Antibody edits against the pyrin domain of bovine NLRP5

The binder covers a mostly helical surface on the pyrin domain of NACHT, LRR and PYD domains-containing protein 5 (NLRP5) from Bos taurus. A polar stretch rich in glutamate and glutamine lies there beside a patch of tryptophan, leucine and methionine. The binder is an antibody Fv, made of the variable domains VH and VL. All structures and binding outcomes here are computed predictions, and none has been measured in an experiment.

Target sequence: MREAKIAPLSNYGLQWCFEQLGKEEFQTFKALLKEHASESAACSFPLVQVDRADAESLASLLHEHCRASLAWKTSTDIFEKMSLSALSEMARDEMKK

Starting design: VH: QVQLQESGPGLVKPSETLSLTCTVSGFSVSDSNWHWVRQAPGKGLEWLGVIFYSGRTYYNTPFTSRLTISVDTSKNQFSLKLSSVTAADTAVYYCARRSLTALSHWGQGTLVTVSS VL: EIVLTQSPDFQSVTPKEKVTITCRASQSVYKFLHWYQQKPDQSPKLLIKHATTLESGIPSRFSGSGSGTDFTLTINSLEAEDAATYYCQQAFDRPSTFGQGTKLEIK

Predicted structure:
């Protein structure tokens, strides 16, 4: 059975979300992600890899270092902080799956 | 303030290539995502394609073999080339800036007529 | 590809009345649905982004609602300058698509 596919499918959805961001918005997301990691032990990732990531590799990085539901929860919290409600609403729906 | 302006020939012969340029001011072309949209006379809006700041492009299905969107960072411009045109390609062509997923800024549009 | 169907195609309206235009998507687009106004011989202008967010500089008589497949643009008290064609656009799935348009005229 491919229950782990739910996590990769969720991460593909995160890639879509990141692709919608402009250059400055994506850098802001990364900065907030690094700040969030310092406040929570649940998701911990190498800062250099976050800094260098594009949309696809950032989604993969979150998959590698977080469970799928936590990757979506973290992304939801960050989108809310950025006032990107359309993305945070979609991310919240994906987190519940 | 961000402004976009289309330029290029208003008349193109059938089977030739339609070539348009969008000049961007007030914002760096390398920092946003850019779209082309067209509107045939008396008709609705048709999305043609997008170029992302990463350089990746996506084209509407009927245009995948004929359409190229590109960026010239030194001139702060992005461009459209549509090959093998027919009368069906006669339209007003708009360039637009993407903000998240919405088209927040539009050029004034330029009419391109495909005629012998 | 996602088809957007607007209703009505055309409406003749009296100033100061409330106008409602609908857009139905053939599958869910979440809130990645936008509304544009286009006056004759002008480029489209963004009114409402992400279903409900009023674009800066747009009068507050315009509002949007909906999520998923059913969306509404409302003009709460129509003014003469609102005579235009209105388009919805989905930007969730590629290719991005527009509704067929709704033309509003002032009676």
């Amino acid at each position: 059975m491919r229950e782990a596919k739910i996590a990769p499918l969720s991460n593909y959805g995160l890639q879509w979300c990141f692709e919608q961001l402009g250059k400055e918005e994506f850098q802001t997301f990364k900065a907030l992600l690094k700040e969030h990691a310092s406040e929570s032990a649940a998701c911990s990732f190498p800062l250099v890899q976050v800094d260098r990531a594009d949309a696809e590799s950032l989604a993969s990085l979150l998959h590698e270092h977080c469970r799928a539901s936590l990757a979506w929860k973290t992304s939801t919290d960050i989108f809310e902080k950025m006032s990107l409600s359309a993305l945070s609403e979609m991310a919240r729906d994906e987190m519940k799956k | 303030q961000v402004q976009l302006q289309e330029s290029g020939p208003g008349l193109v012969k059938p089977s030739e290539t339609l070539s348009l340029t969008c000049t961007v001011s007030g914002f760096s072309v390398s920092d946003s995502n850019w779209h082309w949209v067209r509107q045939a006379p008396g008709k609705g809006l048709e999305w043609l394609g997008v170029i992302f700041y990463s350089g990746r492009t996506y084209y509407n299905t009927p245009f995948t073999s004929r359409l190229t969107i590109s960026v010239d960072t030194s001139k702060n411009q992005f461009s459209l080339k549509l090959s093998s045109v027919t009368a069906a390609d006669t339209a007003v062509y708009y360039c637009a800036r993407r903000s998240l997923t919405a088209l927040s800024h539009w050029g004034q549009g330029t009419l391109v007529t495909v005629s012998s | 590809e996602i088809v957007l169907t607007q209703s009505p195609d055309f409406q003749s309206v009296t100033p100061k009345e409330k106008v409602t235009i609908t857009c139905r998507a053939s599958q869910s687009v979440y809130k990645f649905l936008h509304w544009y106004q286009q006056k004759p011989d002008q480029s489209p202008k963004l009114l409402i982004k992400h279903a409900t967010t009023l674009e800066s500089g747009i009068p507050s008589r315009f509002s949007g609602s909906g999520s998923g497949t059913d969306f509404t643009l409302t003009i709460n008290s129509l003014e003469a300058e609102d005579a235009a064609t209105y388009y919805c656009q989905q930007a969730f799935d590629r290719p991005s698509t527009f509704g067929q348009g709704t033309k509003l005229e002032i009676k």

Numbering runs sequentially along each chain, with no antibody numbering scheme. Binder residues carry the label VH or VL, and all others belong to the target. Each step makes one edit to the incumbent, the best design so far, and is compared with it.

Step 1. VL F92, in CDR-L3, lies against target W16 and M90, and its backbone hydrogen-bonds to W16. What happens when VL F92G removes the side chain?

Result: Predicted binding is about the same, and the incumbent stays. Glycine gives up the ring's packing but keeps the backbone bond to W16 and adds one to Y12. Elsewhere, VH D31 engages target K23 more closely. These gains may offset the missing ring.

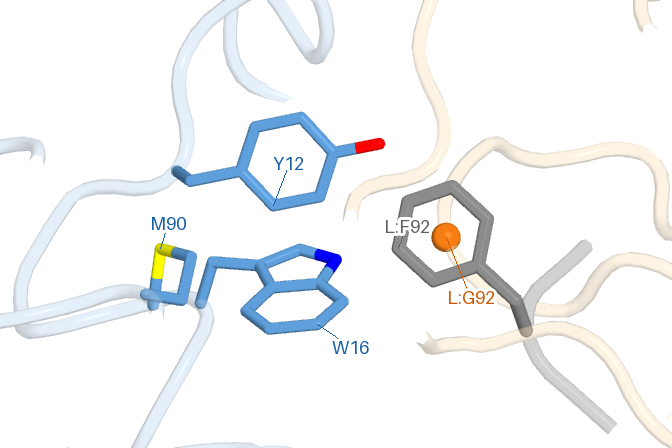
VL F92G is shown with target Y12, W16 and M90, the old side chain in gray, the new residue in orange and the target residues in blue. Here and below, any dashes link polar atoms that lie close in one sampled model; a bond that most other predictions lack is treated as absent in the text.

Step 2. VH N33, in CDR-H1, only grazes target E19 and L21. How does the longer, positively charged side chain of VH N33R fare?

Result: The variant is predicted to bind more weakly and is set aside. Arginine hydrogen-bonds to the backbone of target E19 and Q20, and its neighbours gain contacts, but VH R98 loses its hydrogen bond to Q20. A second arginine near Q20 may crowd or repel the first, at a cost the added contacts do not repay.

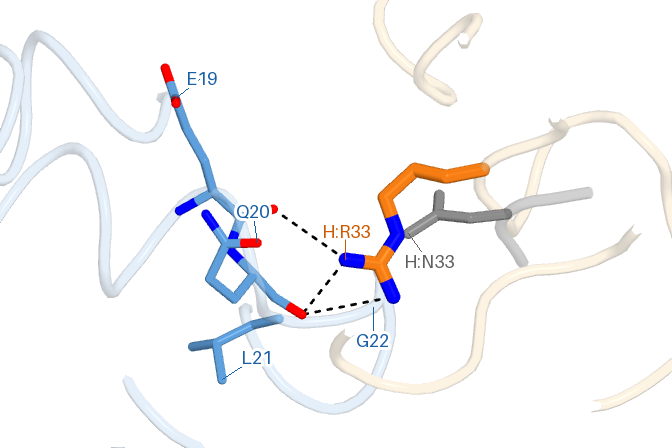
VH N33R is shown with target E19, Q20, L21 and G22.

Step 3. VH F52, in CDR-H2, makes only faint contact with target E19. What does adding a hydroxyl through VH F52Y do?

Result: Expected binding hardly changes, so the edit is not kept. Tyrosine stays just as marginal to E19, which suggests that its hydroxyl finds no useful partner. Contacts appear elsewhere, including a salt bridge from VH R56 to target E56, without a net benefit.

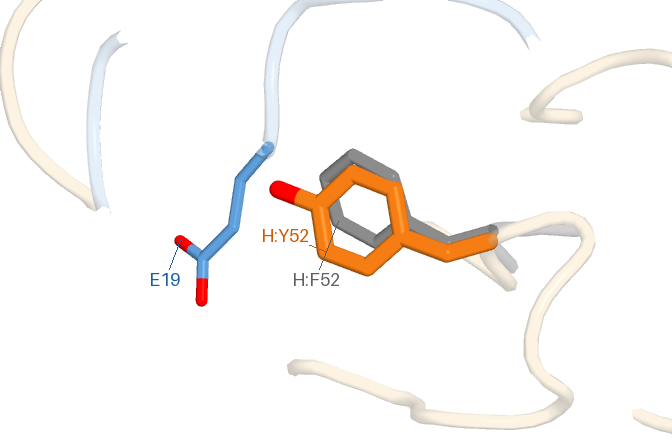
VH F52Y is shown beside target E19.

Step 4. VH R98, in CDR-H3, hydrogen-bonds to target Q20. What follows when VH R98Q puts a neutral amide there?

Result: This design is predicted to bind more tightly and becomes the incumbent. Glutamine keeps the bond to Q20. VH N33 now bonds to the backbone of target E19, while VH D31 adds packing and a backbone-to-backbone bond with K23. The arginine had no salt bridge to the target, so a smaller, uncharged partner for Q20 probably costs less to bury and lets CDR-H1 settle closer.

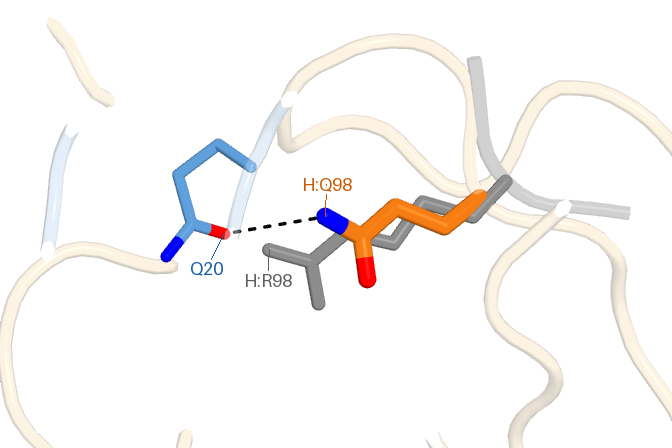
VH R98Q is shown beside target Q20.

Step 5. VH L100, also in CDR-H3, rests against target Q20 and L87. Does moving its branch point through VH L100I matter?

Result: The edit is expected to help slightly and is carried forward. Isoleucine touches target L84 and L87, exchanging a polar neighbour for a nonpolar one. The small gain may come from a better match between its shape and these leucines.

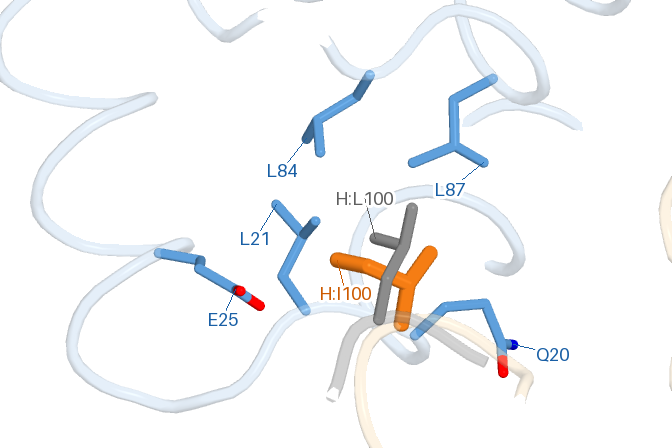
VH L100I is shown among target Q20, L21, E25, L84 and L87.

Step 6. In the incumbent, VH R56 of CDR-H2 forms salt bridges with target E19 and E56. How does a different positive side chain, from VH R56K, compare?

Result: Predicted binding is roughly level, and arginine stays. Lysine keeps the bridge to E19 but lacks the one to E56, while VL S28 and VL Y30 pick up contacts with target M1. Either the E56 bridge is worth little or the new contacts make up for it.

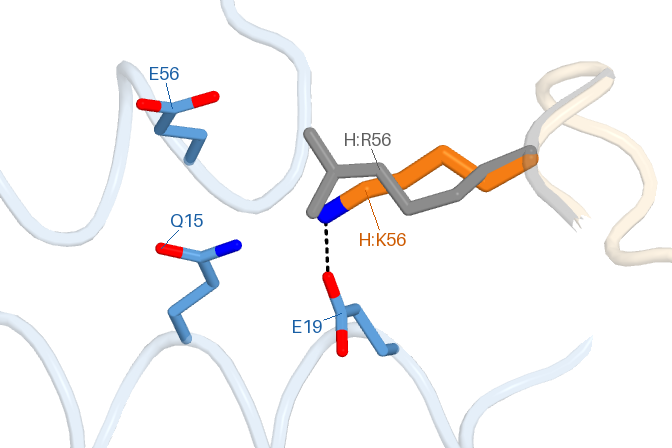
VH R56K is shown with target Q15, E19 and E56.

Step 7. VH Y53, in CDR-H2, lies over target G22 and K23. What comes of enlarging its ring with VH Y53W?

Result: The edit is expected neither to help nor to hurt, and the incumbent stands. Tryptophan covers G22, K23 and F26 and hydrogen-bonds to the backbone of L21. VL R94 also gains a salt bridge to target E19. The contacts do not explain why these additions bring no advantage.

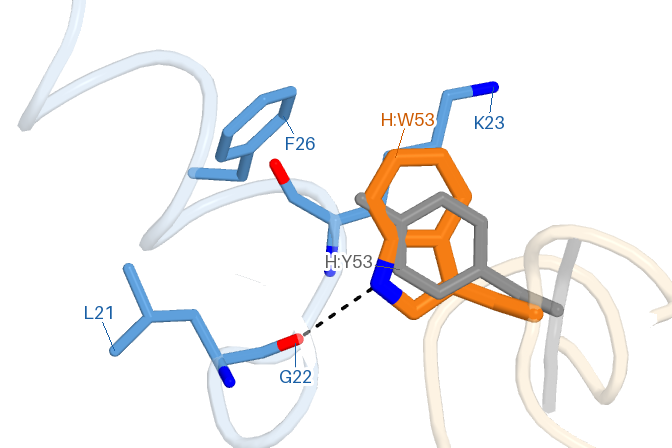
VH Y53W is shown with target L21, G22, K23 and F26.

Step 8. VL F92 still meets target W16 and M90, with its backbone bonded to W16. What if VL F92I swaps the ring for a branched aliphatic group?

Result: Modelled binding is much the same, so phenylalanine remains. Isoleucine sits against target Y12 and W16 and preserves the backbone bond. Among other shifts, VH Y58 gains a hydrogen bond to target E19 and VL K31 loses its packing against E89. One set of contacts appears to substitute for another.

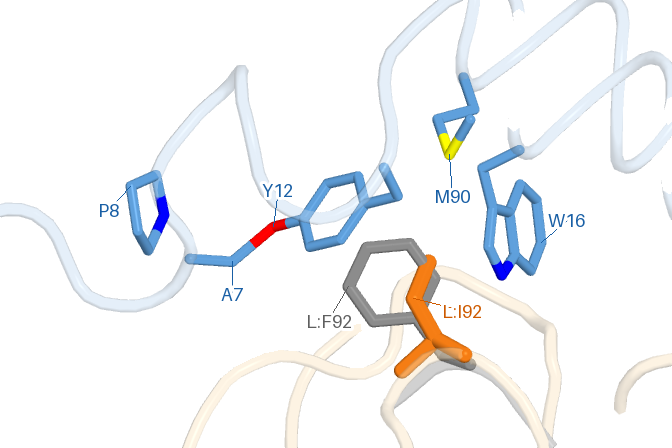
VL F92I is shown with target A7, P8, Y12, W16 and M90.

Step 9. VL F92W places a larger ring where phenylalanine touches target W16 and M90. How does the design respond?

Result: There is no clear change in predicted binding, and the edit is dropped. Tryptophan keeps those contacts and extends to target K5 and I6, but others lapse, including that of VH T101 with W16. Glycine, isoleucine, phenylalanine and tryptophan all fare alike here, suggesting that the side chain matters little. All allow the backbone bond to W16.

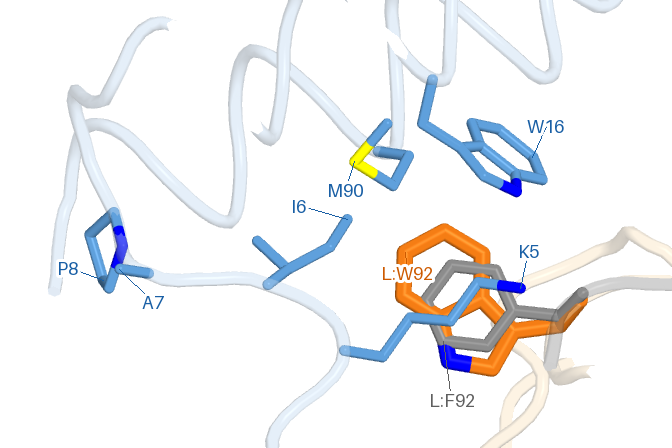
VL F92W is shown with target K5, I6, A7, P8, W16 and M90.

Step 10. VH S30, in CDR-H1, just brushes target K23. What is the effect of a negative charge from VH S30E?

Result: Expected binding holds steady, and serine is retained. Glutamate also stays at the fringe of K23 and forms no salt bridge. It probably remains in solvent, so placing an opposite charge nearby is not enough to make a pair.

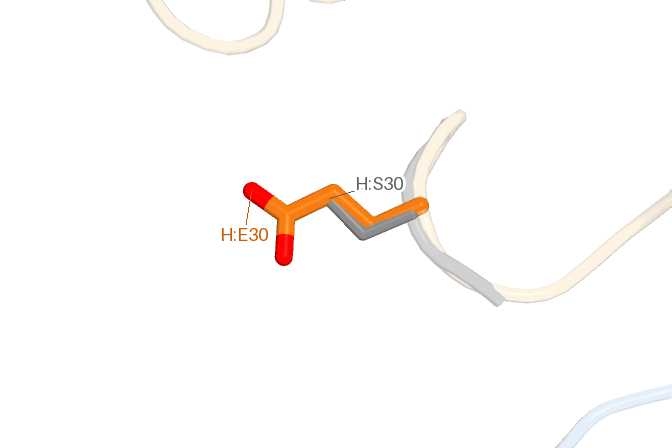
VH S30E is shown with no target residue near enough to be drawn.

Step 11. VH Y58, in CDR-H2, has only a glancing contact with target E19. What does the smaller amide of VH Y58N change?

Result: The variant is predicted to bind about as well as the incumbent and is not adopted. Asparagine lies at the edge of target A4 and K5. VH R56 gains contacts with both but loses its bridge to target E56, and VL F92 loses its backbone bond to W16. The gains and losses seem to cancel.

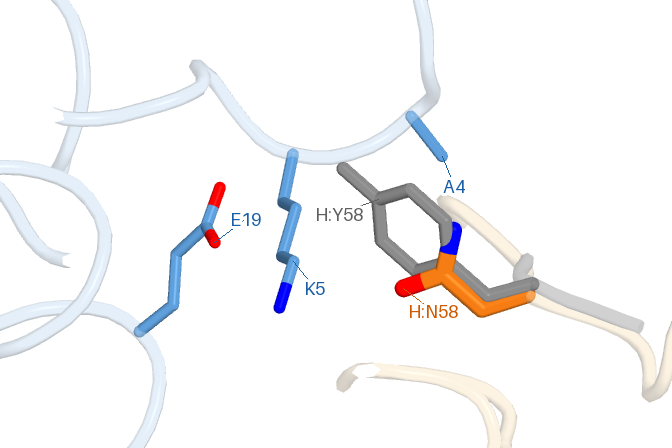
VH Y58N is shown with target A4, K5 and E19.

Step 12. In the incumbent, the ring of VH F52 sits against target E19. What happens when VH F52L replaces it with a smaller nonpolar group?

Result: The design is predicted to bind slightly more tightly and takes over as incumbent. Leucine maintains the contact with E19. VH Y58 now leans on that glutamate and hydrogen-bonds to it, and VL R94 forms a salt bridge with it. Removing the ring may give these polar partners more room around E19.

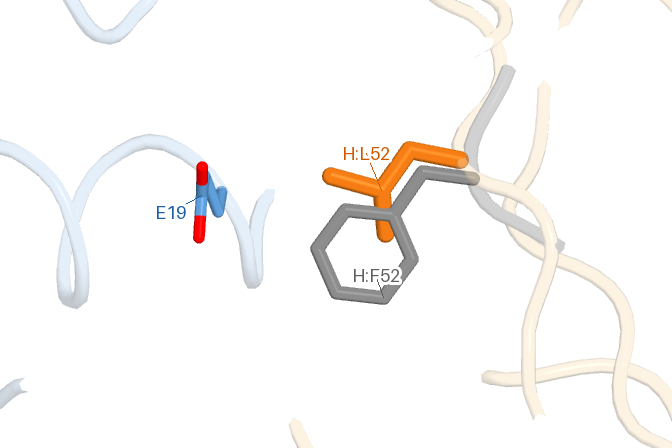
VH F52L is shown beside target E19.

Step 13. VH L52 makes a nonpolar contact with target E19. How does a positive charge there, from VH L52K, fare?

Result: Predicted binding is essentially unchanged, so leucine stays. Lysine hydrogen-bonds to the backbone of E19 without pairing with its charge, and VL R94 loses its salt bridge to that residue. Like charges also draw close, VH D31 to target E24 and VH R56 to target K5. These costs may balance the new hydrogen bonding.

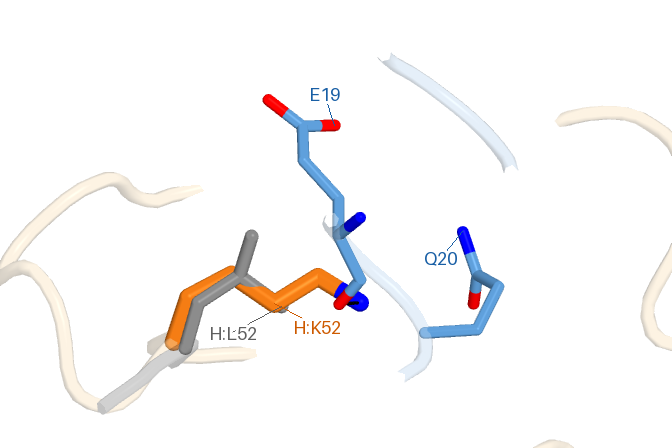
VH L52K is shown with target E19 and Q20.

Step 14. VH I100 now nestles against target L84. What does a small polar side chain, from VH I100S, do there?

Result: The edit is expected to hurt slightly, and isoleucine is kept. Serine loses the L84 contact and only skims Q20 and E25. The missing nonpolar packing is the likely cause, and new contacts elsewhere with target K5, P8 and S10 apparently do not replace it.

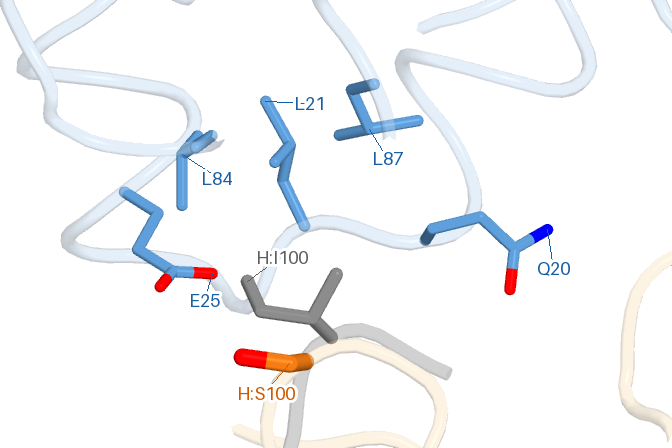
VH I100S is shown among target Q20, L21, E25, L84 and L87.

The best design overall is the incumbent from step 12, carrying VH F52L, VH R98Q and VH L100I with VL unchanged. It is predicted to bind far more tightly than the start, and its interface is modelled with confidence.

Final design: VH: QVQLQESGPGLVKPSETLSLTCTVSGFSVSDSNWHWVRQAPGKGLEWLGVILYSGRTYYNTPFTSRLTISVDTSKNQFSLKLSSVTAADTAVYYCARQSITALSHWGQGTLVTVSS VL: EIVLTQSPDFQSVTPKEKVTITCRASQSVYKFLHWYQQKPDQSPKLLIKHATTLESGIPSRFSGSGSGTDFTLTINSLEAEDAATYYCQQAFDRPSTFGQGTKLEIK

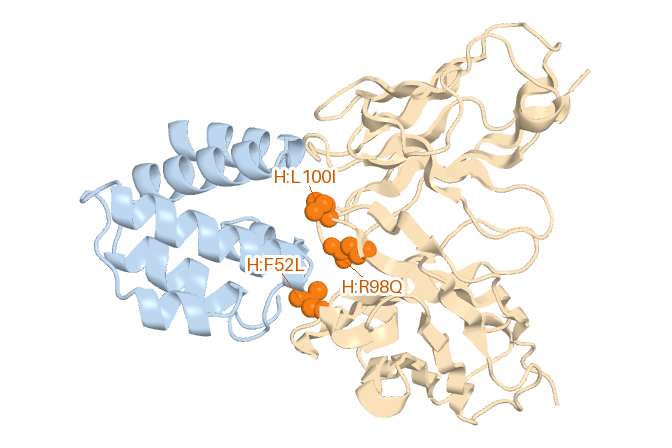
The whole final complex is shown with the target in pale blue, the binder in pale orange and the side chains that differ from the start as orange spheres.

What does this target want from a binder?

Along the polar stretch, the predictions favor a neutral hydrogen-bonding side chain at VH 98, where glutamine suits target Q20 better than arginine. They slightly favor leucine over phenylalanine at VH 52, with lysine about equal to leucine. In the final model, VH N33, VH R56, VH Y58 and VL R94 supply polar partners for target E19, while VH D31 pairs with K23 and an aromatic ring at VH 53 covers G22, K23 and F26.

On the nonpolar patch, they favor a branched hydrophobic residue at VH 100, preferably isoleucine against target L84. VL F32 covers target W16, A86, L87 and M90, flanked by VL Y30, VL H50, VH T101 and a salt bridge from VL K31 to E89. These positions, like VH D31, are never edited, so their importance is inferred from contacts alone. VL 92 tolerates side chains of very different sizes.

The predictions argue against arginine at VH 33 or VH 98 and, more mildly, against serine at VH 100. They offer no reward for larger rings at VH 53 or VL 92, or for a negative charge at VH 30.